# Substitutions in a minibinder against a Ruminococcus acetyltransferase

The target is [ribosomal protein bS18]-alanine N-acetyltransferase from Ruminococcus.

Target sequence: MLTIVKMNEENVEQAAQVAAQCLREAWSVETCRKQLTNPNDTTLVAFESDKAVGFLSCWCIAGEAEINNVCVLPDHRRKGIAKAMFDKLAELLPDAQSWVLEVRESNTAAIALYESLGFSPAGVRRNFYEDPTENAVIMVK

Starting binder sequence: MYEFKVTMTERQKRGVIQVFKLIHQAMVDNPGLEITLEIEGLDDGSAVVVIEANNEEILERVADEVYEIMEENN

Backbone model:
Amino acid sequence: MLTIVKMNEENVEQAAQVAAQCLREAWSVETCRKQLTNPNDTTLVAFESDKAVGFLSCWCIAGEAEINNVCVLPDHRRKGIAKAMFDKLAELLPDAQSWVLEVRESNTAAIALYESLGFSPAGVRRNFYEDPTENAVIMVK
Amino acid sequence: MYEFKVTMTERQKRGVIQVFKLIHQAMVDNPGLEITLEIEGLDDGSAVVVIEANNEEILERVADEVYEIMEENN
């Protein structure tokens, strides 16, 4: 059973644990907890039953939504979890007029997912990522 | 193919996302337009912006808007 909820005091530690498994420079639990009081932050946690399996963070200022992190635990990928998080995010941010994200140029699966959600490539930031060095495709909706 | 190239200062780079949105809007408004945007950050904190398009008139309008974005972030 998949549920998508906003990060809150009760799930913040599980959210940070998922982020730590997906991200090289993951937010600490303390940093995640600080985001709970940030009015511009919308962070979602995906649960399969009682297990946190996905994390999506977004900042929205003046109608511009910027997706900062999207991750799903490796063993839970390709089950529509990322799409479910984006669907919930759109529901929570009905006033967002534009959406932007960056993705590694080689990540064809993520690019295809984002295209299915209505994002389109708008340009390239060269050598934006490290370890390894790689261009970012900037996608906009 | 026509080319527009400009260097944004570190402060002007705050408008980079607006430039990506500008390119996206140009694609939406002009079916058949071939337009590309590449941005490369430099060691001094500035960034080189290169836009190429198959339509000179549209590229000129895009370039004008890029300069406006740069001025707004000075």

All structures and changes in binding described here are computed predictions, not laboratory measurements.

## M27D

Is binding better after M27D, in the binder's first helix, or not?

It is not; predicted binding is far worse. Met27 only grazes the target's Pro121, yet with aspartate there the binder cannot be placed reliably on the target. So faint a contact does not explain the loss. The starting design remains the incumbent, the best design so far and the basis for the next variant.

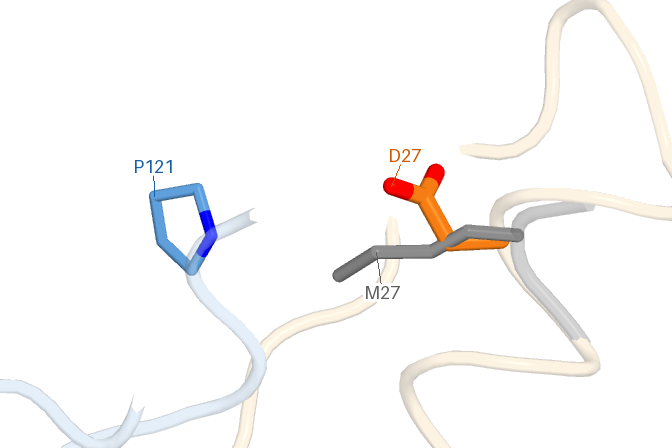
M27D is overlaid on the earlier pose near target Pro121, with the old side chain gray, the new one orange and the target blue. In every panel, a dashed line is a polar contact in that particular model; some don't hold up in repeat predictions, and the text doesn't count them.

## E38W

Does E38W, in the binder's second strand, do anything to binding at all?

Yes, it greatly weakens predicted binding. Glu38 lightly touches the target's Val124 and Arg126, and the variant has no dependable binding geometry. Losing a negative charge near the arginine may contribute, as may the bulk of tryptophan's double ring.

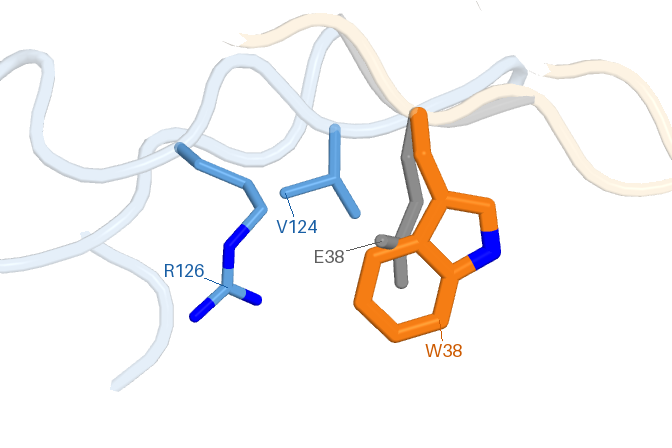
E38W is laid onto the earlier pose beside target Val124 and Arg126.

## I23F

Would I23F, in the first helix, be a step backward for this binder?

Yes, modelled binding worsens sharply. Ile23 just reaches the target's Ala122, and with phenylalanine the arrangement of the complex becomes uncertain. The position may have too little room for an aromatic ring.

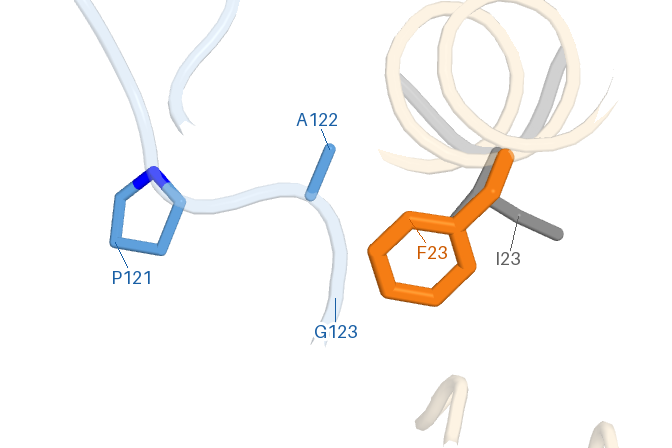
I23F is superimposed on the earlier pose, with target Pro121, Ala122 and Gly123.

## L37F

Is binding better after L37F, in the binder's second strand?

No, it is predicted to be much worse. Leu37 makes a backbone hydrogen bond with the target's Val124, while the variant finds no convincing placement. Phenylalanine has the same backbone groups, so its side chain presumably disturbs how the strand sits.

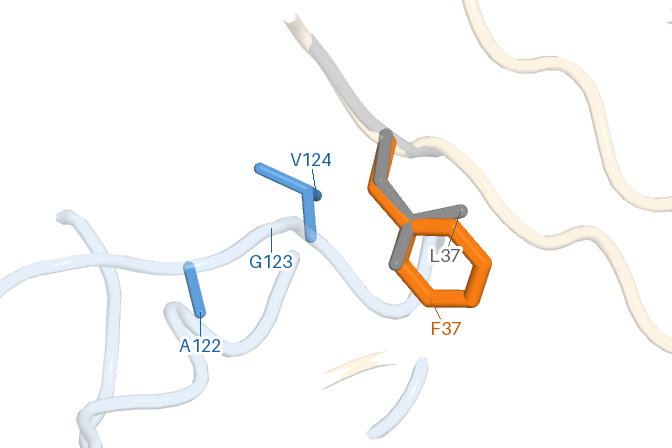
L37F appears on the earlier pose alongside target Ala122, Gly123 and Val124.

## E38D

Does the binder substitution E38D affect binding at all?

Yes, computed binding is far weaker. Glu38 brushes the target's Val124 and Arg126, and shortening it by one carbon leaves no trustworthy complex. Aspartate keeps the charge, so charge alone seems insufficient here, though these light contacts do not account for the size of the drop.

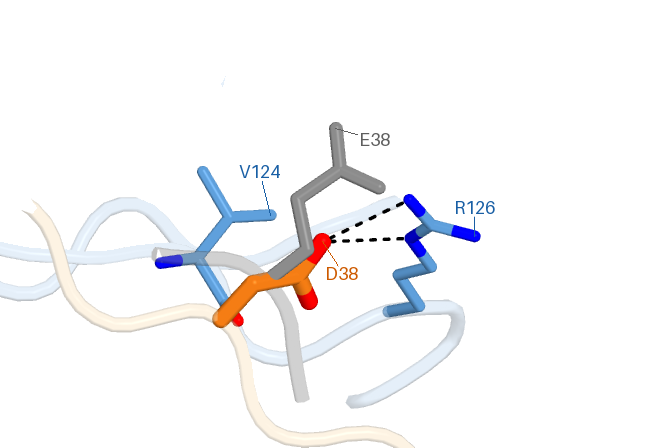
E38D is shown with target Val124 and Arg126.

## V16K and I39V

Would V16K together with I39V be a step backward for this binder?

Yes, predicted binding falls steeply. In the incumbent, Val16 in the first helix skims the target's Arg125, and Ile39 in the second strand forms backbone hydrogen bonds with target Val124 and Arg126. The variant cannot be positioned with confidence. Lysine may repel the arginine, or valine may support the strand less well, but the two effects cannot be separated.

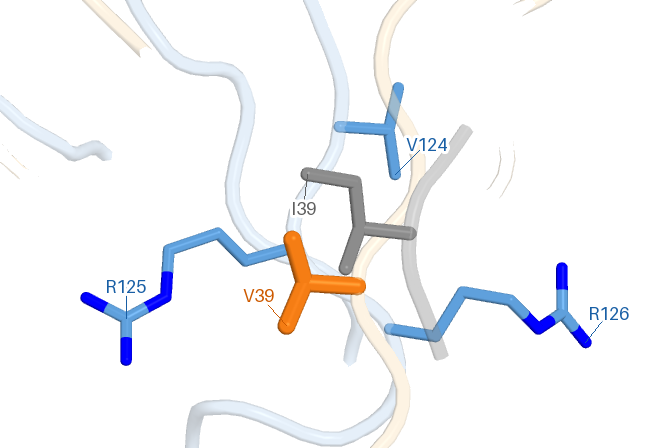
I39V is shown beside target Val124, Arg125 and Arg126.

## H24F

Is binding better after H24F, in the binder's first helix, or not?

It is not; the prediction is far worse. His24 rests against the target's Val140, and no reliable complex emerges with phenylalanine. The new ring is larger and lacks histidine's polar nitrogens, and either difference could matter. The starting design is still the incumbent.

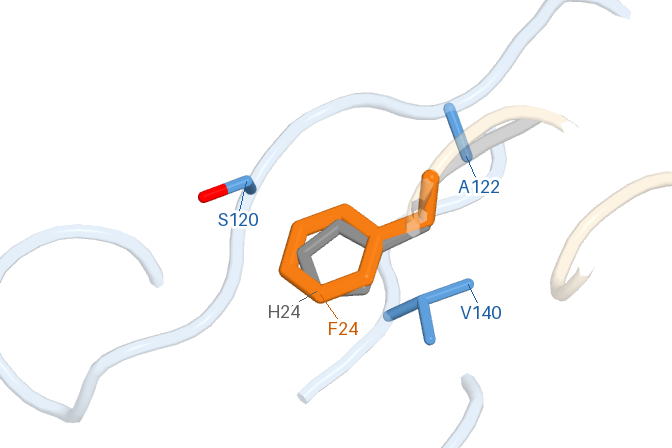
H24F is overlaid on the earlier pose near target Ser120, Ala122 and Val140.

## V16D and I17Y

Do V16D and I17Y, neighbours in the binder's first helix, do anything to binding?

Yes, they greatly strengthen predicted binding, and this variant becomes the incumbent. Where Val16 hardly met the target's Arg125, Asp16 forms a salt bridge with it. Ile17 lay against target Val100; Tyr17 keeps that contact, extends to target Glu66 and Glu102, and hydrogen bonds to Glu102.

Both changes make chemical sense: an acid complements the arginine, and tyrosine offers a ring for the valine and a hydroxyl for the glutamate. Because they arrive together, neither can be given the credit alone.

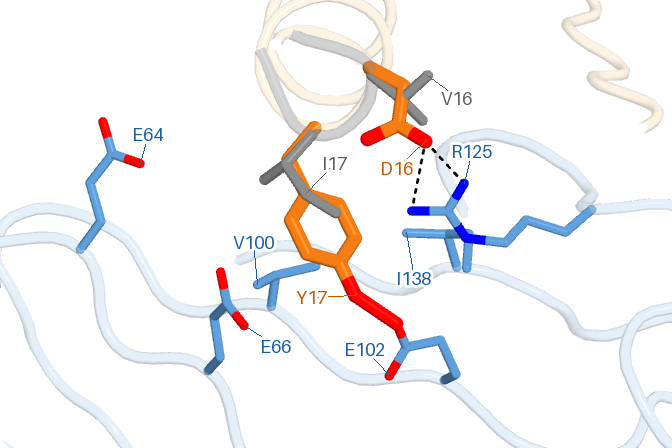
V16D and I17Y are shown among target Glu64, Glu66, Val100, Glu102, Arg125 and Ile138.

## L37D

Would L37D be a step backward for the new incumbent?

Yes, modelled binding worsens greatly. Leu37 pairs through its backbone with the target's Val124, and the aspartate variant has no well-defined placement. Aspartate is generally a poor strand former. Since phenylalanine also fares badly, the position may need leucine's shape as well as its nonpolar character.

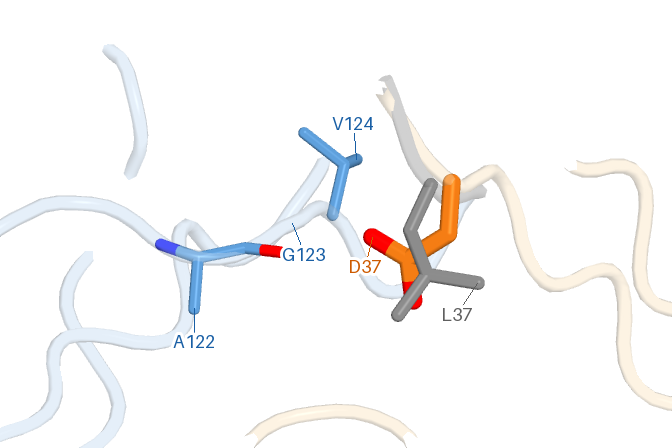
L37D is laid onto the earlier pose with target Ala122, Gly123 and Val124.

## I23F and E38D

Is binding better when the incumbent takes I23F and E38D together?

No, it is predicted to be far worse. Phe23 presses on the target's Ala122, which Ile23 only grazed. Glu38 by now lies against target Arg126 and forms a salt bridge with it, and Asp38 does the same. Elsewhere, binder Leu37 gains contact with target Gly123, while binder Phe20 loses its contact with Ala122.

The new ring may crowd Phe20 aside. However, each substitution is also harmful alone in the starting design, so the loss cannot be assigned to just one.

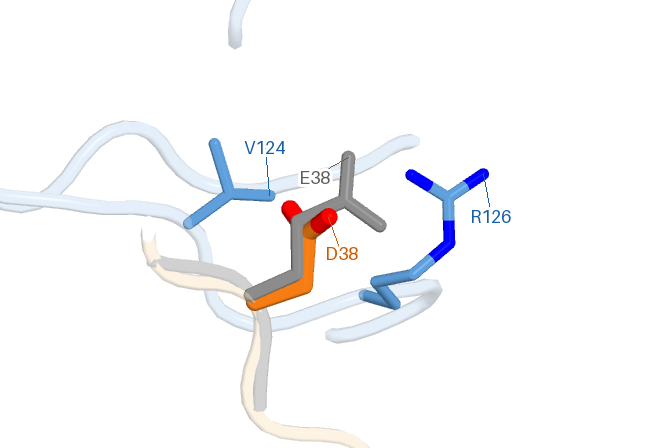
E38D is drawn next to target Val124 and Arg126.

## I23V

Does the binder substitution I23V do anything to binding at all?

Yes, it strengthens computed binding, and it joins V16D and I17Y in the incumbent. Val23 touches the target's Ala122 as lightly as isoleucine did, but binder Met27, a helical turn away, now settles against that alanine. A smaller side chain may let the helix sit more snugly, which would also fit the poor results with phenylalanine.

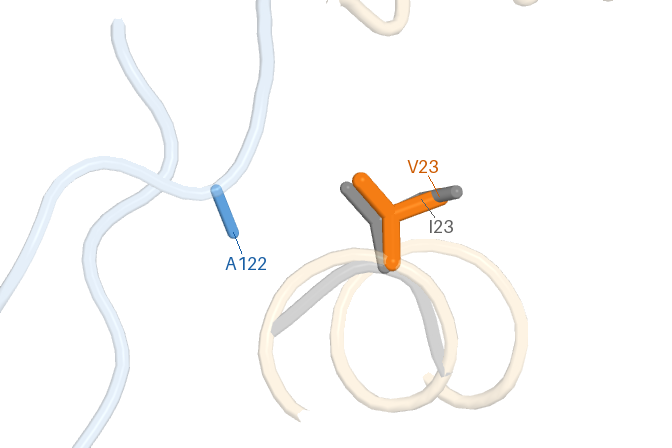
I23V is shown with target Ala122.

## F20K

Would F20K, in the first helix, set this binder back?

Yes, predicted binding becomes much weaker. Phe20 spreads across the target's Ala122, Gly123, Val124, Arg125 and Ile138, and with lysine the binder has no credible docked position. A flexible, charged chain probably cannot cover this patch as a flat ring does, and it may also be repelled by Arg125.

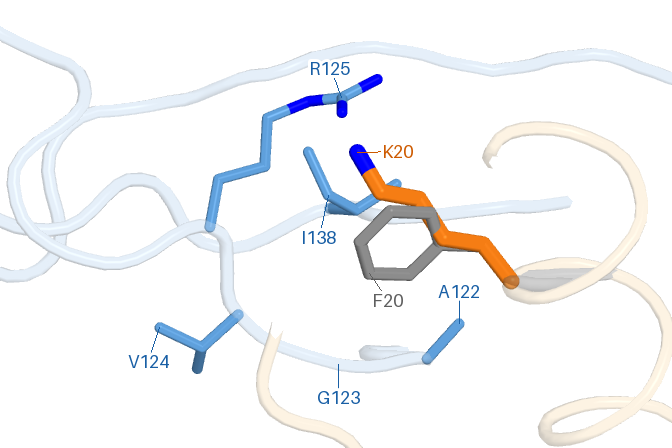
F20K is overlaid on the earlier pose among target Ala122, Gly123, Val124, Arg125 and Ile138.

## H24Q

Is binding better after H24Q in the binder, or not?

It is not; modelled binding is worse. Gln24 leans on the target's Val140 as histidine did, but binder Met27 loses its contact with target Ala122. Glutamine is polar too, yet its flexible chain may hold this part of the helix in place less well than a compact ring.

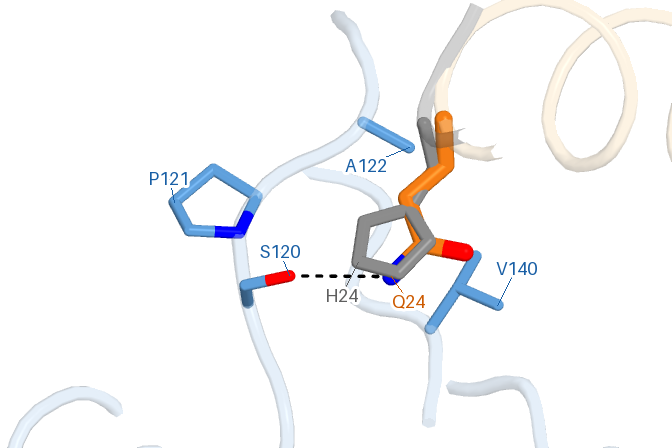
H24Q is shown with target Ser120, Pro121, Ala122 and Val140.

## F20E and H24I

Do the binder substitutions F20E and H24I together change binding at all?

Yes, they severely weaken predicted binding. Glu20 makes a salt bridge with the target's Arg125, but gives up the ring's broad packing and sits near the like charge of target Glu102. Ile24 keeps the contact with target Val140 and adds target Val100.

The whole binder shifts. Its Lys21 gains packing against target Glu64, and its Leu37 a backbone hydrogen bond with target Ala122. Its Tyr17, however, loses the packing against target Glu66 and Val100 and the hydrogen bond to Glu102. The new contacts apparently cannot replace those of the aromatic rings, although neither substitution is tested alone.

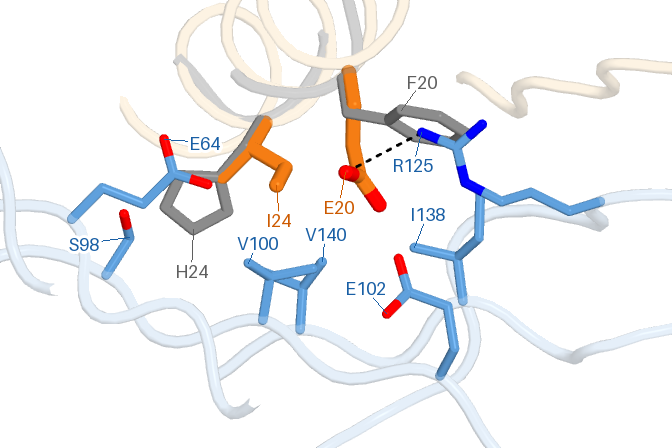
F20E and H24I are shown with the old binder laid onto the new pose, amid target Glu64, Ser98, Val100, Glu102, Arg125, Ile138 and Val140.

## H24M

Would H24M be a step backward for this binder?

Yes, a large one in the prediction. His24 sits against the target's Val140, whereas the methionine variant cannot be placed with any certainty. Taken with the other substitutions here, this suggests that a nonpolar side chain is not enough, and that histidine's shape and polarity both count.

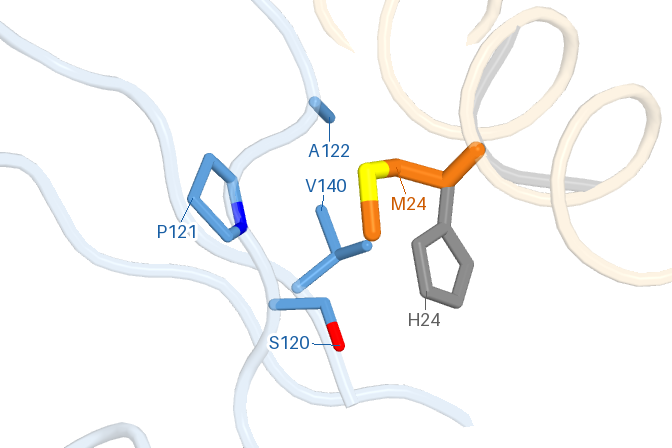
H24M is superimposed on the earlier pose beside target Ser120, Pro121, Ala122 and Val140.

## K21I

Is binding better after K21I, in the binder's first helix, or not?

Better, yes, according to the prediction, and K21I is carried into the incumbent. Lys21 formed a salt bridge with the target's Glu64. Ile21 instead nestles against target Glu64, Ser98 and Val100, while binder His24 gains a hydrogen bond to target Ser120. Salt bridges near solvent often contribute little, so the close fit of a branched, nonpolar side chain may be worth more here.

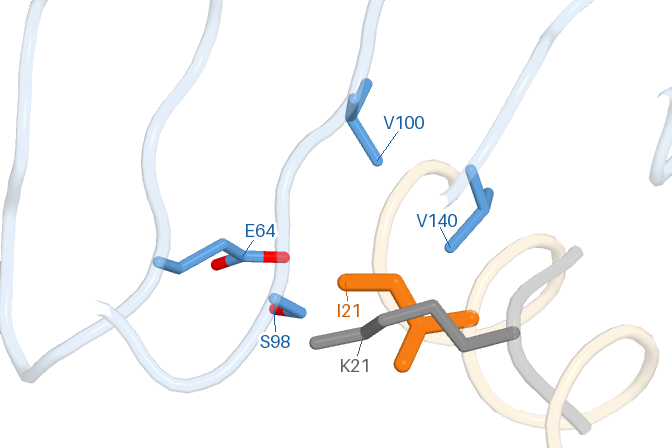
K21I is shown with target Glu64, Ser98, Val100 and Val140.

## E38Y

Does E38Y, in the binder's second strand, do anything to binding at all?

Not really; predicted binding is about the same, and the incumbent stays. Glu38 lies against the target's Arg126, while Tyr38 covers both that arginine and target Val124. Binder Leu37 also gains contact with target Gly123, and binder Glu40 forms a salt bridge with Arg126. These additions bring no clear benefit, perhaps because they only offset the loss of the acid at position 38.

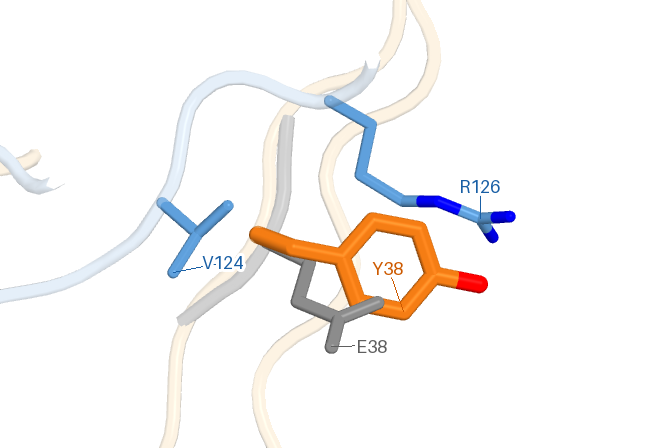
E38Y is shown beside target Val124 and Arg126.

## The design with V16D, I17Y, K21I and I23V

The best design overall carries these four substitutions, all in the first helix. Its predicted binding is far better than that of the starting design, and its interface is modelled with confidence.

Final binder sequence: MYEFKVTMTERQKRGDYQVFILVHQAMVDNPGLEITLEIEGLDDGSAVVVIEANNEEILERVADEVYEIMEENN

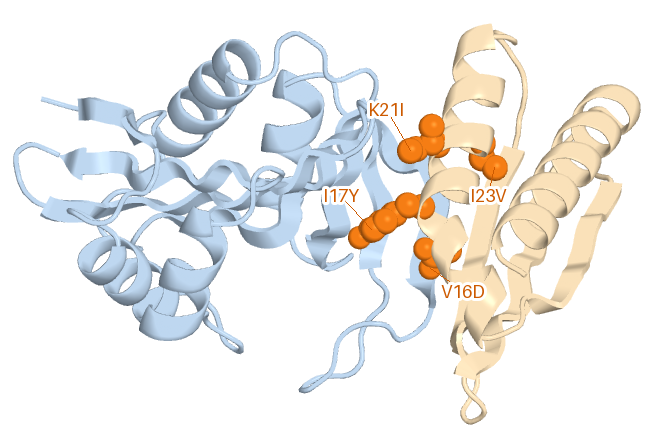
The whole final complex is shown with the target pale blue, the binder pale orange and the side chains that differ from the start as orange spheres.

## What does this target want from a binder?

The predictions favor a helix laid across the target's strands, with the binder's Phe20 covering target Ala122 through Arg125 and Ile138. They favor an acid at binder position 16, facing target Arg125, together with a tyrosine at 17 that lies on target Glu66 and Val100 and hydrogen bonds to Glu102. The evidence supports those two only as a pair.

Further along the helix, the preferred side chains are a branched, nonpolar one at 21, against target Glu64, Ser98 and Val100, and a small one such as valine at 23. Histidine at 24 outranks every replacement tried, combining packing against target Val140 with a hydrogen bond to target Ser120. Methionine at 27 supplies a nonpolar contact with target Ala122.

The binder's second strand carries the rest of the interface. Its Leu37 and Ile39 make backbone hydrogen bonds with target Val124, Ile39 makes another with target Arg126, and Glu38 and Glu40 lie against that arginine. Tyrosine is tolerated at 38 in the final design, whereas tryptophan and aspartate fare badly there in the starting one.

The predictions argue against lysine at binder position 20, and probably glutamate too, as well as a bulky ring at 23, a purely nonpolar residue at 24, aspartate at 27, and phenylalanine or aspartate at 37. They also advise care with residues that scarcely reach the target, since changing one can unsettle the whole modelled complex.